# Mutations in a minibinder for dynein light chain Tctex-type 1

The target is Tctex-type 1 from jawed vertebrates, a light chain of the cytoplasmic dynein motor. The site combines an exposed β-strand, a helix beside it and a partly hydrophobic sheet surface. All structures and binding effects described here are computed and would need experimental confirmation.

Target sequence: MEEYHSGDEVSFNPDDASNVVKECIEGIIGGVDYSQNKVNQWTASIVEHSLTQLVKQGKPFKYIVNCAVMQKSGAGLHTANSCYWDTTTDGSCTVRWENRTMYCVVSVFAVAIAL

Starting binder, 72 residues: MSSLERLRKIAEENGYELTVDDEKIILKIDGGPEIIIPPDAEEVRMAFAFVDDSGKIDVVNTQFKNGKLLNQ

In silico complex, binder last:
Amino acid sequence: MEEYHSGDEVSFNPDDASNVVKECIEGIIGGVDYSQNKVNQWTASIVEHSLTQLVKQGKPFKYIVNCAVMQKSGAGLHTANSCYWDTTTDGSCTVRWENRTMYCVVSVFAVAIAL
Amino acid sequence: MSSLERLRKIAEENGYELTVDDEKIILKIDGGPEIIIPPDAEEVRMAFAFVDDSGKIDVVNTQFKNGKLLNQ
């Protein structure tokens, strides 16, 4: 885990955050099919583990992490990401993941804090 | 305080804007809104995580069903 350093490396790095998130998604739901009984536990675990790992990096940011999971139904999901989630803002990143039975979208919102 | 009000408090204290209504949750930081509207999905299950005032991780679950936010 890297220590905080002055300079340009204090900015939010969406590639690093995306990698943390991808590992958390795969670790929690990478091997499972959608289950209505478990999905609340999955969304909570994904955001909690992602936030824990981001905080452990020791960078001077505060975060909000969001996770949304939707069952694949063939008709109902194709518009959620295309209409309303924007991945191009400074201080945020969005990871889109899917398997055969569900979609998962995780967003990280970061704001720098003064040390 | 409701689950979403805890999220709103943390968002406001840290410079995020949070808007919640029956059809969407908007969390906005510098430069742009993010809006989640699942118009065709029967159900969207969501969670938010953040560090609260005491330094502990807090998690809020919520969901949309048939395009409407179900509170808490």

In the starting model, binder strand 4 pairs with the target strand through backbone hydrogen bonds from Arg45, Ala47 and Ala49 to target Val69, Cys67 and Val65, respectively. Binder Ala47, Ala49, Ile57 and Val59 face the target helix, while binder Tyr16, Leu27 and Ile29 cover the patch around target Ile64 and Phe109. Each mutant is made from the best design so far and compared with it. All mutations are in the binder.

## The paired strand and its surroundings

Swapping glutamate 43 to tyrosine is predicted to leave the design a weaker binder. Binder Glu43, in strand 4, only grazes target Tyr34, Gln36, Val69 and Met70. The tyrosine settles against target Gln36, but binder Leu7 loses target Ile64. An aromatic ring on this polar edge apparently offers little, and the glutamate stays.

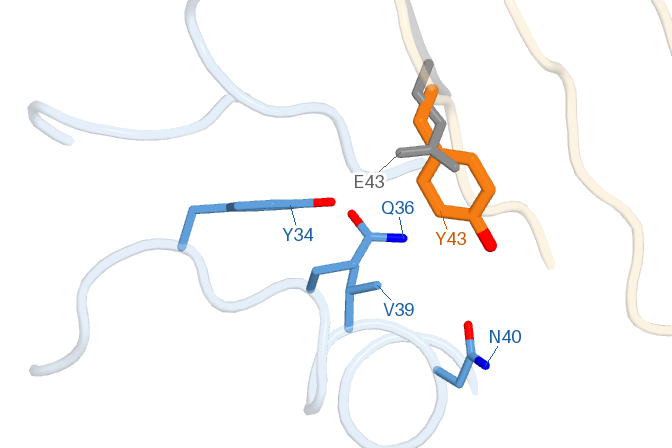
Glutamate 43 to tyrosine near target Tyr34, Gln36, Val39 and Asn40, with the old side chain gray, the new one orange and target residues blue. Each close-up shows one of several predicted models, with close polar atoms joined by dashes; the text follows the consensus of the predictions, so the two can differ.

Changing alanine 11 to valine, tyrosine 16 to phenylalanine and leucine 27 to valine likely leaves complex formation about unaffected. Binder Val11, in helix 1, reaches target Ile64, which the shortened residue 27 in strand 2 gives up. Binder Phe16 retains the hydrophobic contacts of the tyrosine but lacks the hydroxyl that bonded to the backbone of target Lys62 and Phe109. Gains and losses may cancel, and the set is not kept.

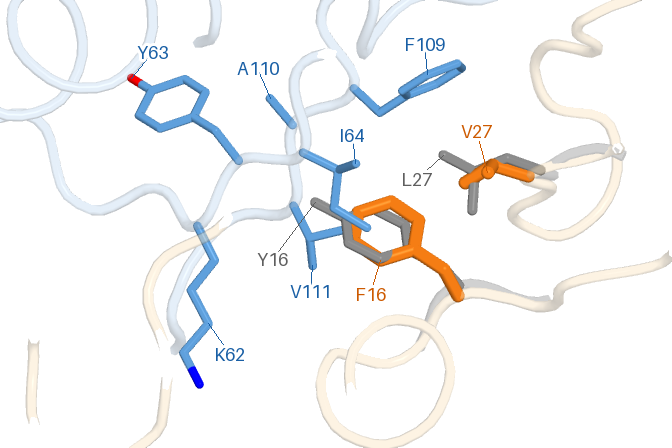
Tyrosine 16 to phenylalanine and leucine 27 to valine beside target Lys62, Ile64, Phe109 and Val111.

With glutamate 43 to phenylalanine, alanine 49 to proline and isoleucine 57 to leucine, predicted binding falls far below that of the best design so far. The mutant cannot be placed reliably on the target. Proline is a plausible cause, since it lacks the amide hydrogen used in strand pairing and replaces an alanine that pairs with target Val65. The three effects cannot be separated, however.

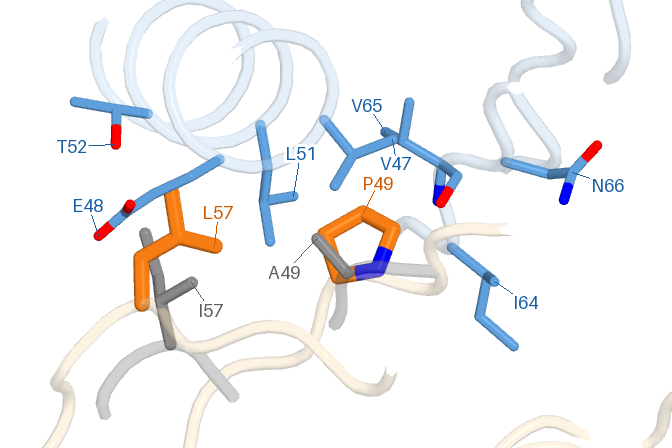
Alanine 49 to proline and isoleucine 57 to leucine, overlaid on the earlier pose near target Val47, Leu51, Thr52 and Val65.

If phenylalanine 48 is changed to valine, binding is likely to be much poorer. Both side chains lie against target Asn66 from the middle of strand 4. Nearby, binder Leu7 and Leu27 lose target Ile64, and binder Tyr16 loses its hydrogen bond to target Phe109. The large ring may support this whole cluster in a way that valine cannot.

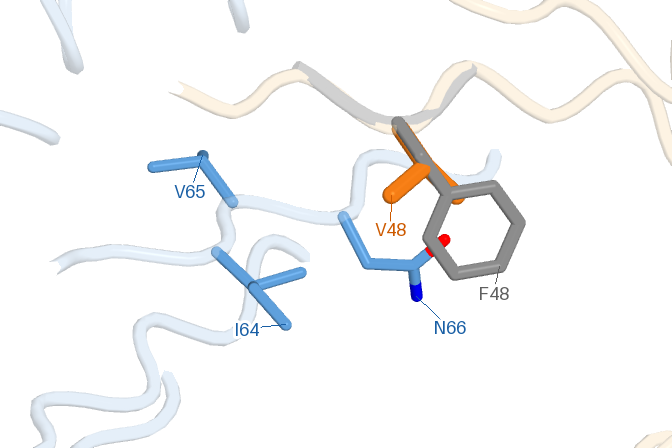
Phenylalanine 48 to valine opposite target Ile64, Val65 and Asn66.

Here leucine 27 to phenylalanine, aspartate 40 to isoleucine and asparagine 61 to histidine are examined together. Predicted binding is essentially unaffected. Binder Ile40, in a loop, finds target Met70, and His61 in strand 5 meets target Asn40 and Ala44 more fully than the asparagine does. Binder Phe27 keeps target Ile64 but loses Phe109, and binder Ala49 loses target Leu51. The exchange seems even, and the starting design remains the reference.

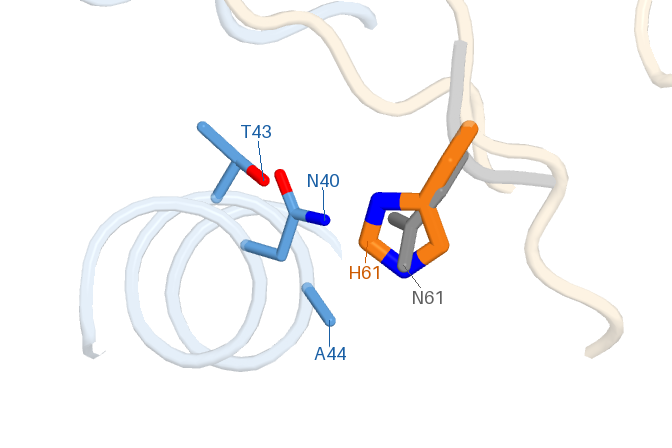
Asparagine 61 to histidine beside target Asn40, Thr43 and Ala44.

Under arginine 45 to proline, phenylalanine 48 to glutamine and isoleucine 57 to histidine, modelled binding is severely impaired. No dependable pose emerges. Proline would disturb the backbone pairing with target Val69, while the other mutations replace the ring over target Asn66 and the hydrophobic group against target Leu51 with more polar side chains. Any of these could contribute.

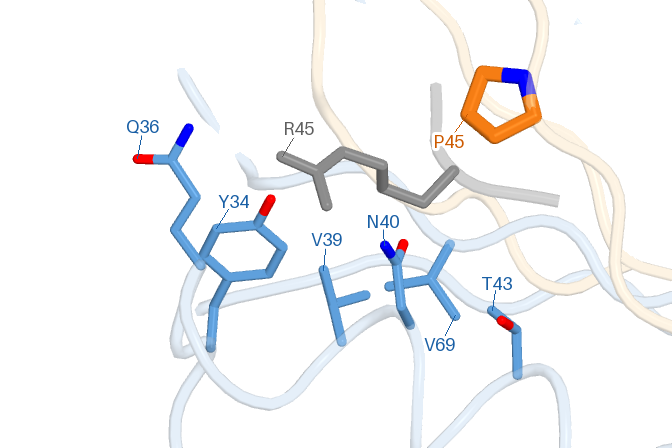
Arginine 45 to proline, overlaid on the earlier pose near target Val39, Asn40 and Val69.

## Strand 3 and the surroundings of target Val39

Swapping proline 38 to lysine is expected to make the design a stronger binder. Binder Pro38, in strand 3, has no persistent target contact, and the lysine only brushes target Tyr84 and Trp85. The pose shifts, however: binder Val44, Phe50 and Val51 gain target Ala68, Ile64 and Leu51, respectively, while binder Leu7, Asn14 and Tyr16 give up some contacts. Removing proline frees a backbone amide and may let strand 3 sit better along the target. This mutant becomes the best design so far.

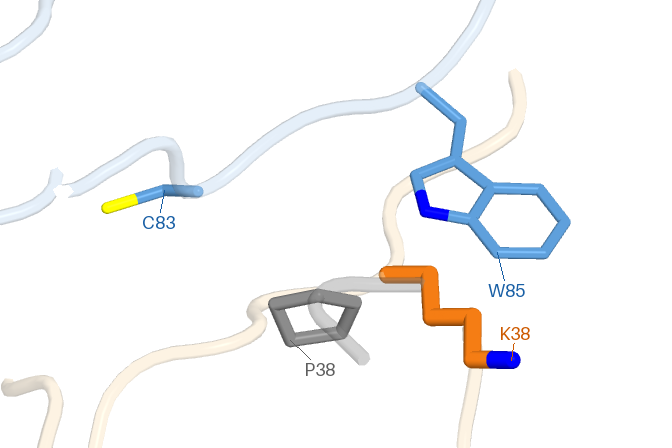
Proline 38 to lysine near target Cys83 and Trp85, with the old binder overlaid on the new pose.

Changing isoleucine 10 to valine, isoleucine 26 to threonine and arginine 45 to lysine likely disfavors complex formation. Binder positions 10 and 26 stay away from the target. Lys45 preserves the contact with target Val39 and the pairing with Val69, but loses the arginine's hydrogen bond to target Asn40. That loss may matter, as may the effect of the two smaller residues on the binder's fold.

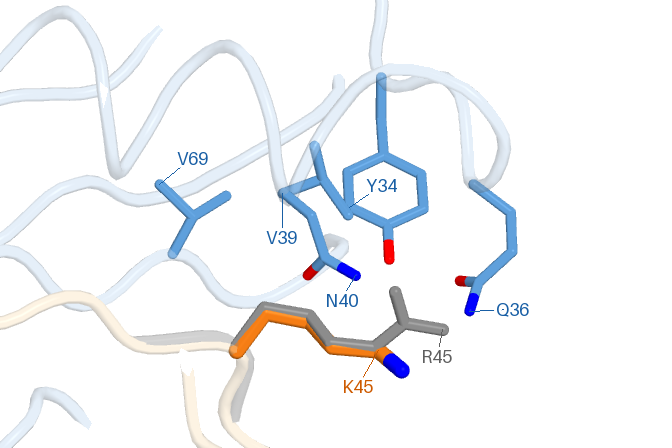
Arginine 45 to lysine near target Gln36, Val39, Asn40 and Val69.

With glutamate 34 to proline, isoleucine 36 to threonine and arginine 45 to tyrosine, predicted binding outperforms that of the best design so far. Binder Tyr45 keeps target Val39 and Val69 and, in place of the bond to Asn40, lies against target Gln36 and hydrogen-bonds to it. A ring with a hydroxyl plausibly suits this mixed polar and nonpolar spot. Binder Pro34 and Thr36 remain at the fringe near target Asp86, and binder Tyr16 gains contact with target Lys62. This comparison cannot apportion the credit, and all three mutations are carried forward.

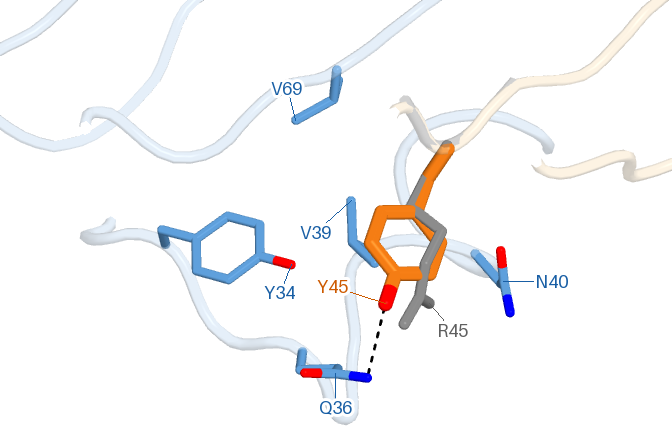
Arginine 45 to tyrosine beside target Gln36, Val39, Asn40 and Val69.

## The face against the target helix

If alanine 41 to glutamate, glutamate 42 to serine and alanine 47 to tyrosine are introduced, binding is likely to be far poorer. Binder residue 41 trades target Met70 for Leu77, and residue 42 stays out of contact. Tyr47 keeps the strand pairing and adds contacts with target Asn40 and Ala44, including hydrogen bonds to Asn40. However, binder Val59 loses target Ala44 and binder Tyr45 no longer rests on target Gln36. The ring may crowd out its neighbours, although the loop mutations could share the blame.

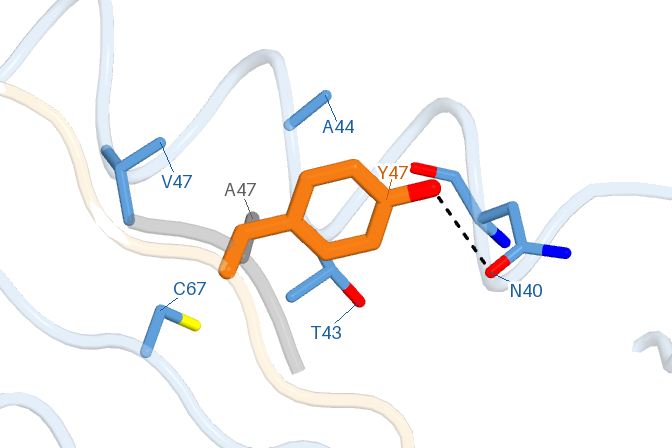
Alanine 47 to tyrosine against target Asn40, Thr43, Ala44 and Val47.

Here asparagine 61 to arginine is examined. Predicted binding is greatly diminished. In the current pose, binder Asn61 hydrogen-bonds to target Thr43 and the backbone of Asn40, whereas arginine merely rests on target Ala44. A compact polar group seems to fit here better than a long charged one. The histidine tolerated earlier is also shorter than arginine, and was tested in a design that lacked these bonds.

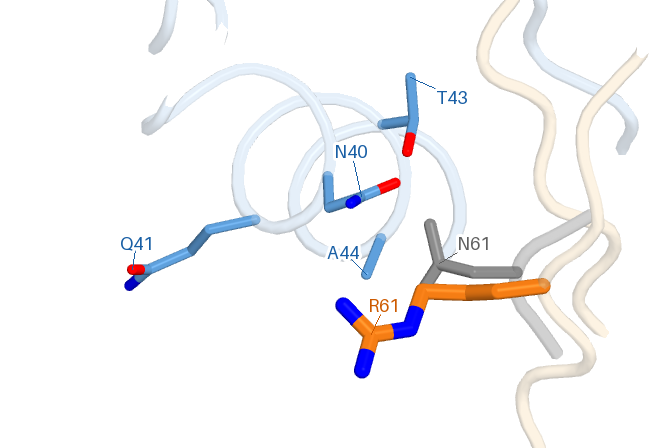
Asparagine 61 to arginine beside target Asn40, Gln41, Thr43 and Ala44.

## The face against the target sheet

Under the reversion of proline 34 to glutamate, modelled binding is impaired. Either loop residue only skims target Asp86 and Thr89, so direct contacts explain little. Proline may stiffen the loop, or glutamate may be repelled by target Asp86. The result suggests that Pro34 contributes to the earlier three-mutation gain, and it is retained.

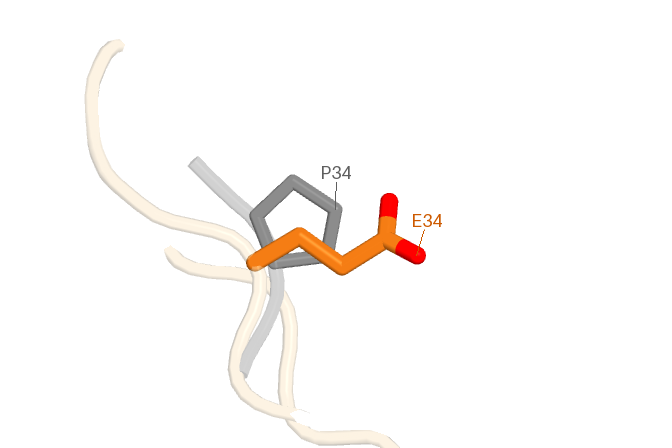
Proline 34 to glutamate, with no target residue close enough to be drawn.

Swapping phenylalanine 50 to glutamate is predicted to leave the design a much weaker binder. Binder Phe50, in strand 4, covers target Ile64, while the glutamate makes only glancing contacts. Binder Ile29 also moves off Ile64 toward target Phe109. A carboxylate is probably a poor substitute for a ring on this hydrophobic patch, even with target Lys62 nearby.

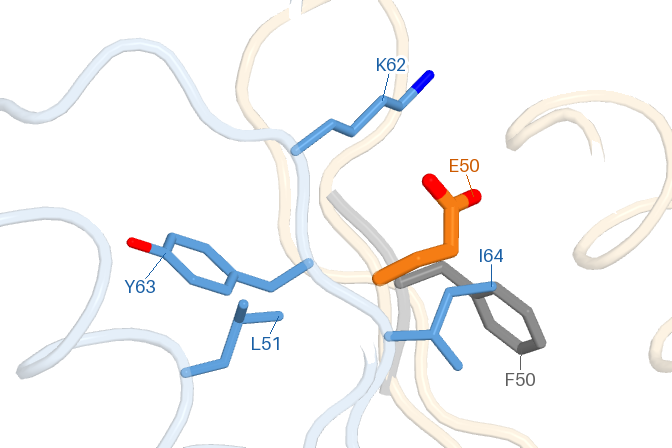
Phenylalanine 50 to glutamate near target Leu51, Lys62, Tyr63 and Ile64.

Changing isoleucine 35 to alanine likely disfavors complex formation. Binder Ile35, in strand 3, rests on target Phe109, which alanine scarcely reaches. Binder Ile25 and Leu27 gain target Trp85, but binder Ile29 and Phe50 lose target Ile64. The pattern suggests that the binder rearranges around a gap that isoleucine fills.

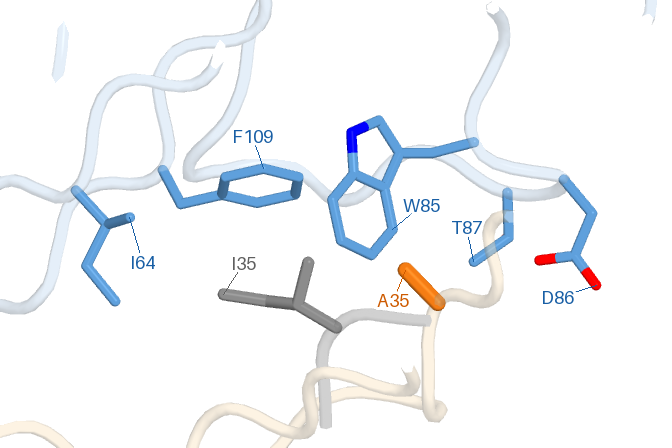
Isoleucine 35 to alanine near target Ile64, Trp85, Asp86 and Phe109.

## Loops and the helix-facing strands

With glutamate 43 to arginine, aspartate 53 to glutamate and isoleucine 57 to leucine, predicted binding lags far behind that of the best design so far. Binder residue 43 remains peripheral, and Leu57 keeps target Leu51 while exchanging Thr52 for Glu48. Binder Asp53, in a loop, forms a salt bridge with target Lys62 that the glutamate does not reproduce despite its equal charge. Side-chain length may therefore matter, although this mutant does not isolate it.

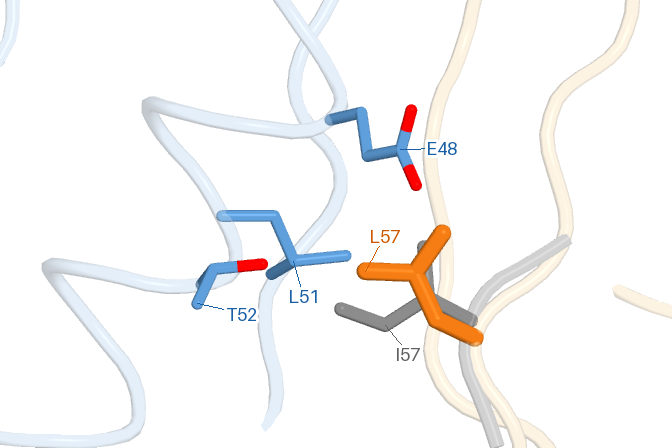
Isoleucine 57 to leucine against target Glu48, Leu51 and Thr52.

If proline 33 to alanine, lysine 38 to aspartate and glutamate 42 to methionine are introduced, binding is likely to be much poorer. Binder Pro33 lies against target Thr89, and Lys38 now lies along target Tyr84 and pairs with its backbone. These contacts disappear as the pose shifts, although binder Met42 gains target Met70. Aspartate has a free backbone amide but favors strands less than lysine does, so simply avoiding proline at 38 may not suffice. The other two mutations leave this uncertain.

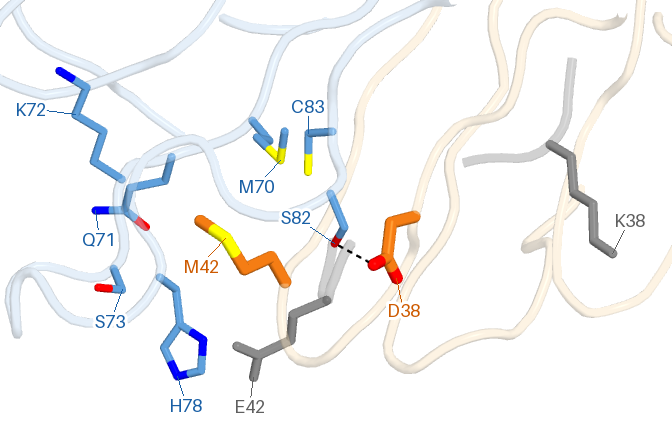
Glutamate 42 to methionine and lysine 38 to aspartate near target Met70, Lys72, Ser82 and Cys83.

Here alanine 47 to glutamate is examined. Predicted binding is sharply diminished. The glutamate preserves the backbone bonds to target Asn66 and Cys67, but puts a charge against target Thr43, Ala44 and Val47 with no salt bridge to offset it. Together with the tyrosine-containing mutant, this suggests that the space under the helix suits a small, uncharged side chain.

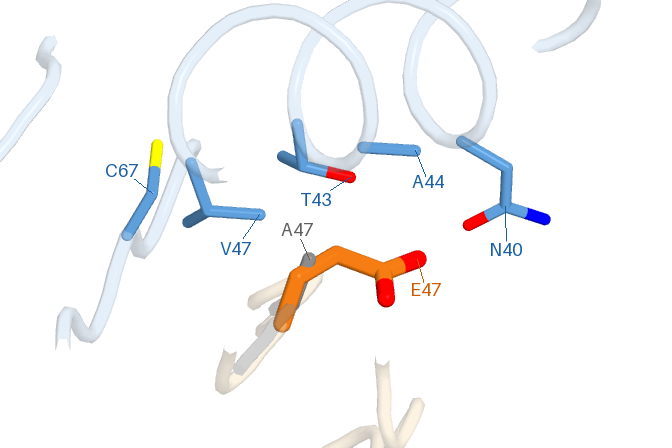
Alanine 47 to glutamate against target Thr43, Ala44, Val47 and Cys67.

Under glycine 32 to valine, modelled binding is impaired. Binder Gly32 only approaches target Val111, and the valine adds a contact with target Thr89, so the local contacts do not explain the decline. The loop may need a backbone conformation that glycine adopts more easily than a β-branched residue.

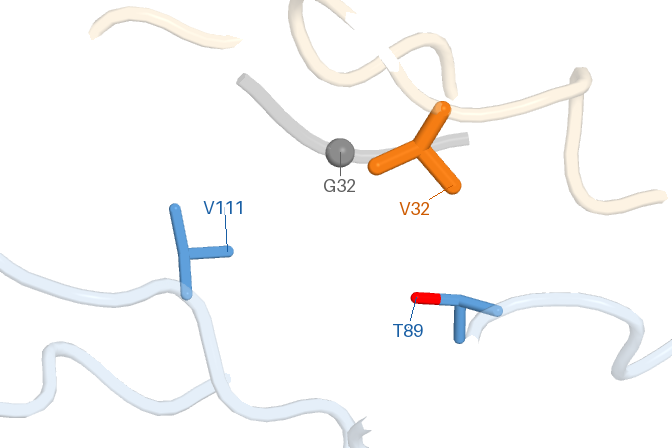
Glycine 32 to valine near target Thr89 and Val111.

Swapping aspartate 53 to glycine is expected to leave the design a far weaker binder. The salt bridge to target Lys62 vanishes, with no other contact gained or lost. Glycine may also loosen the loop, but the loss of the same bridge in the glutamate-containing mutant supports the ion pair as the explanation.

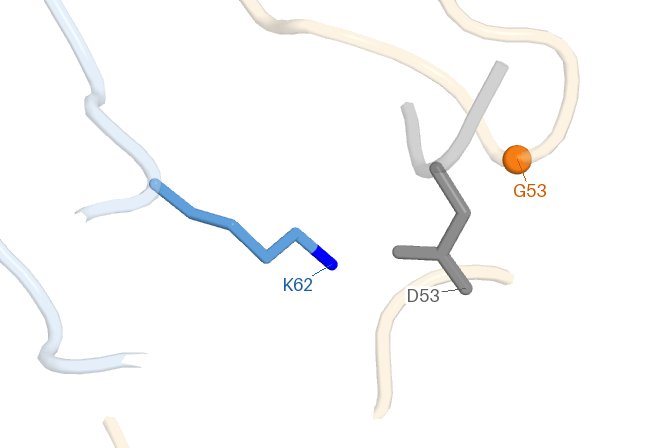
Aspartate 53 to glycine beside target Lys62.

## What the target favors

The best design overall carries glutamate 34 to proline, isoleucine 36 to threonine, proline 38 to lysine and arginine 45 to tyrosine. It is predicted to bind far better than the starting design, with a confidently modelled interface.

Final sequence: MSSLERLRKIAEENGYELTVDDEKIILKIDGGPPITIKPDAEEVYMAFAFVDDSGKIDVVNTQFKNGKLLNQ

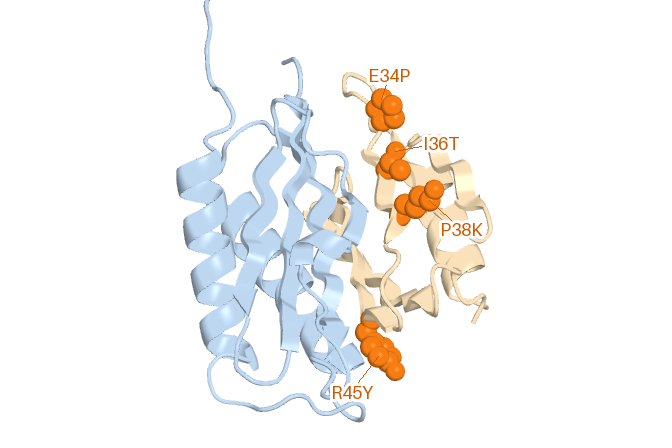
The whole final complex, with the target pale blue, the binder pale orange and side chains that differ from the start as orange spheres.

The predictions favor a binder that pairs with the target backbone in two places: binder residues 45, 47 and 49 with target Val69, Cys67 and Val65, and binder Lys38 and Asp40 with target Tyr84 and Ser82. Toward the helix, they favor a small residue at binder position 47 and a compact hydrogen-bonding one at 61. The best design also has Tyr45 against target Gln36 and Val39, and aliphatic residues at 49, 51, 57 and 59 along the helix.

Toward the sheet, the predictions favor large hydrophobic side chains, with binder Phe48 over target Asn66, Phe50 on target Ile64 and Ile35 on target Phe109. In the loops, they favor binder Asp53 opposite target Lys62, glycine at 32 and proline at 34. They disfavor proline in the pairing strands, bulk or charge at 47, arginine at 61, tyrosine at 43, and shrinking or charging the hydrophobic residues. Added contacts alone are a poor guide, since several mutants gain them and are still predicted to bind less well.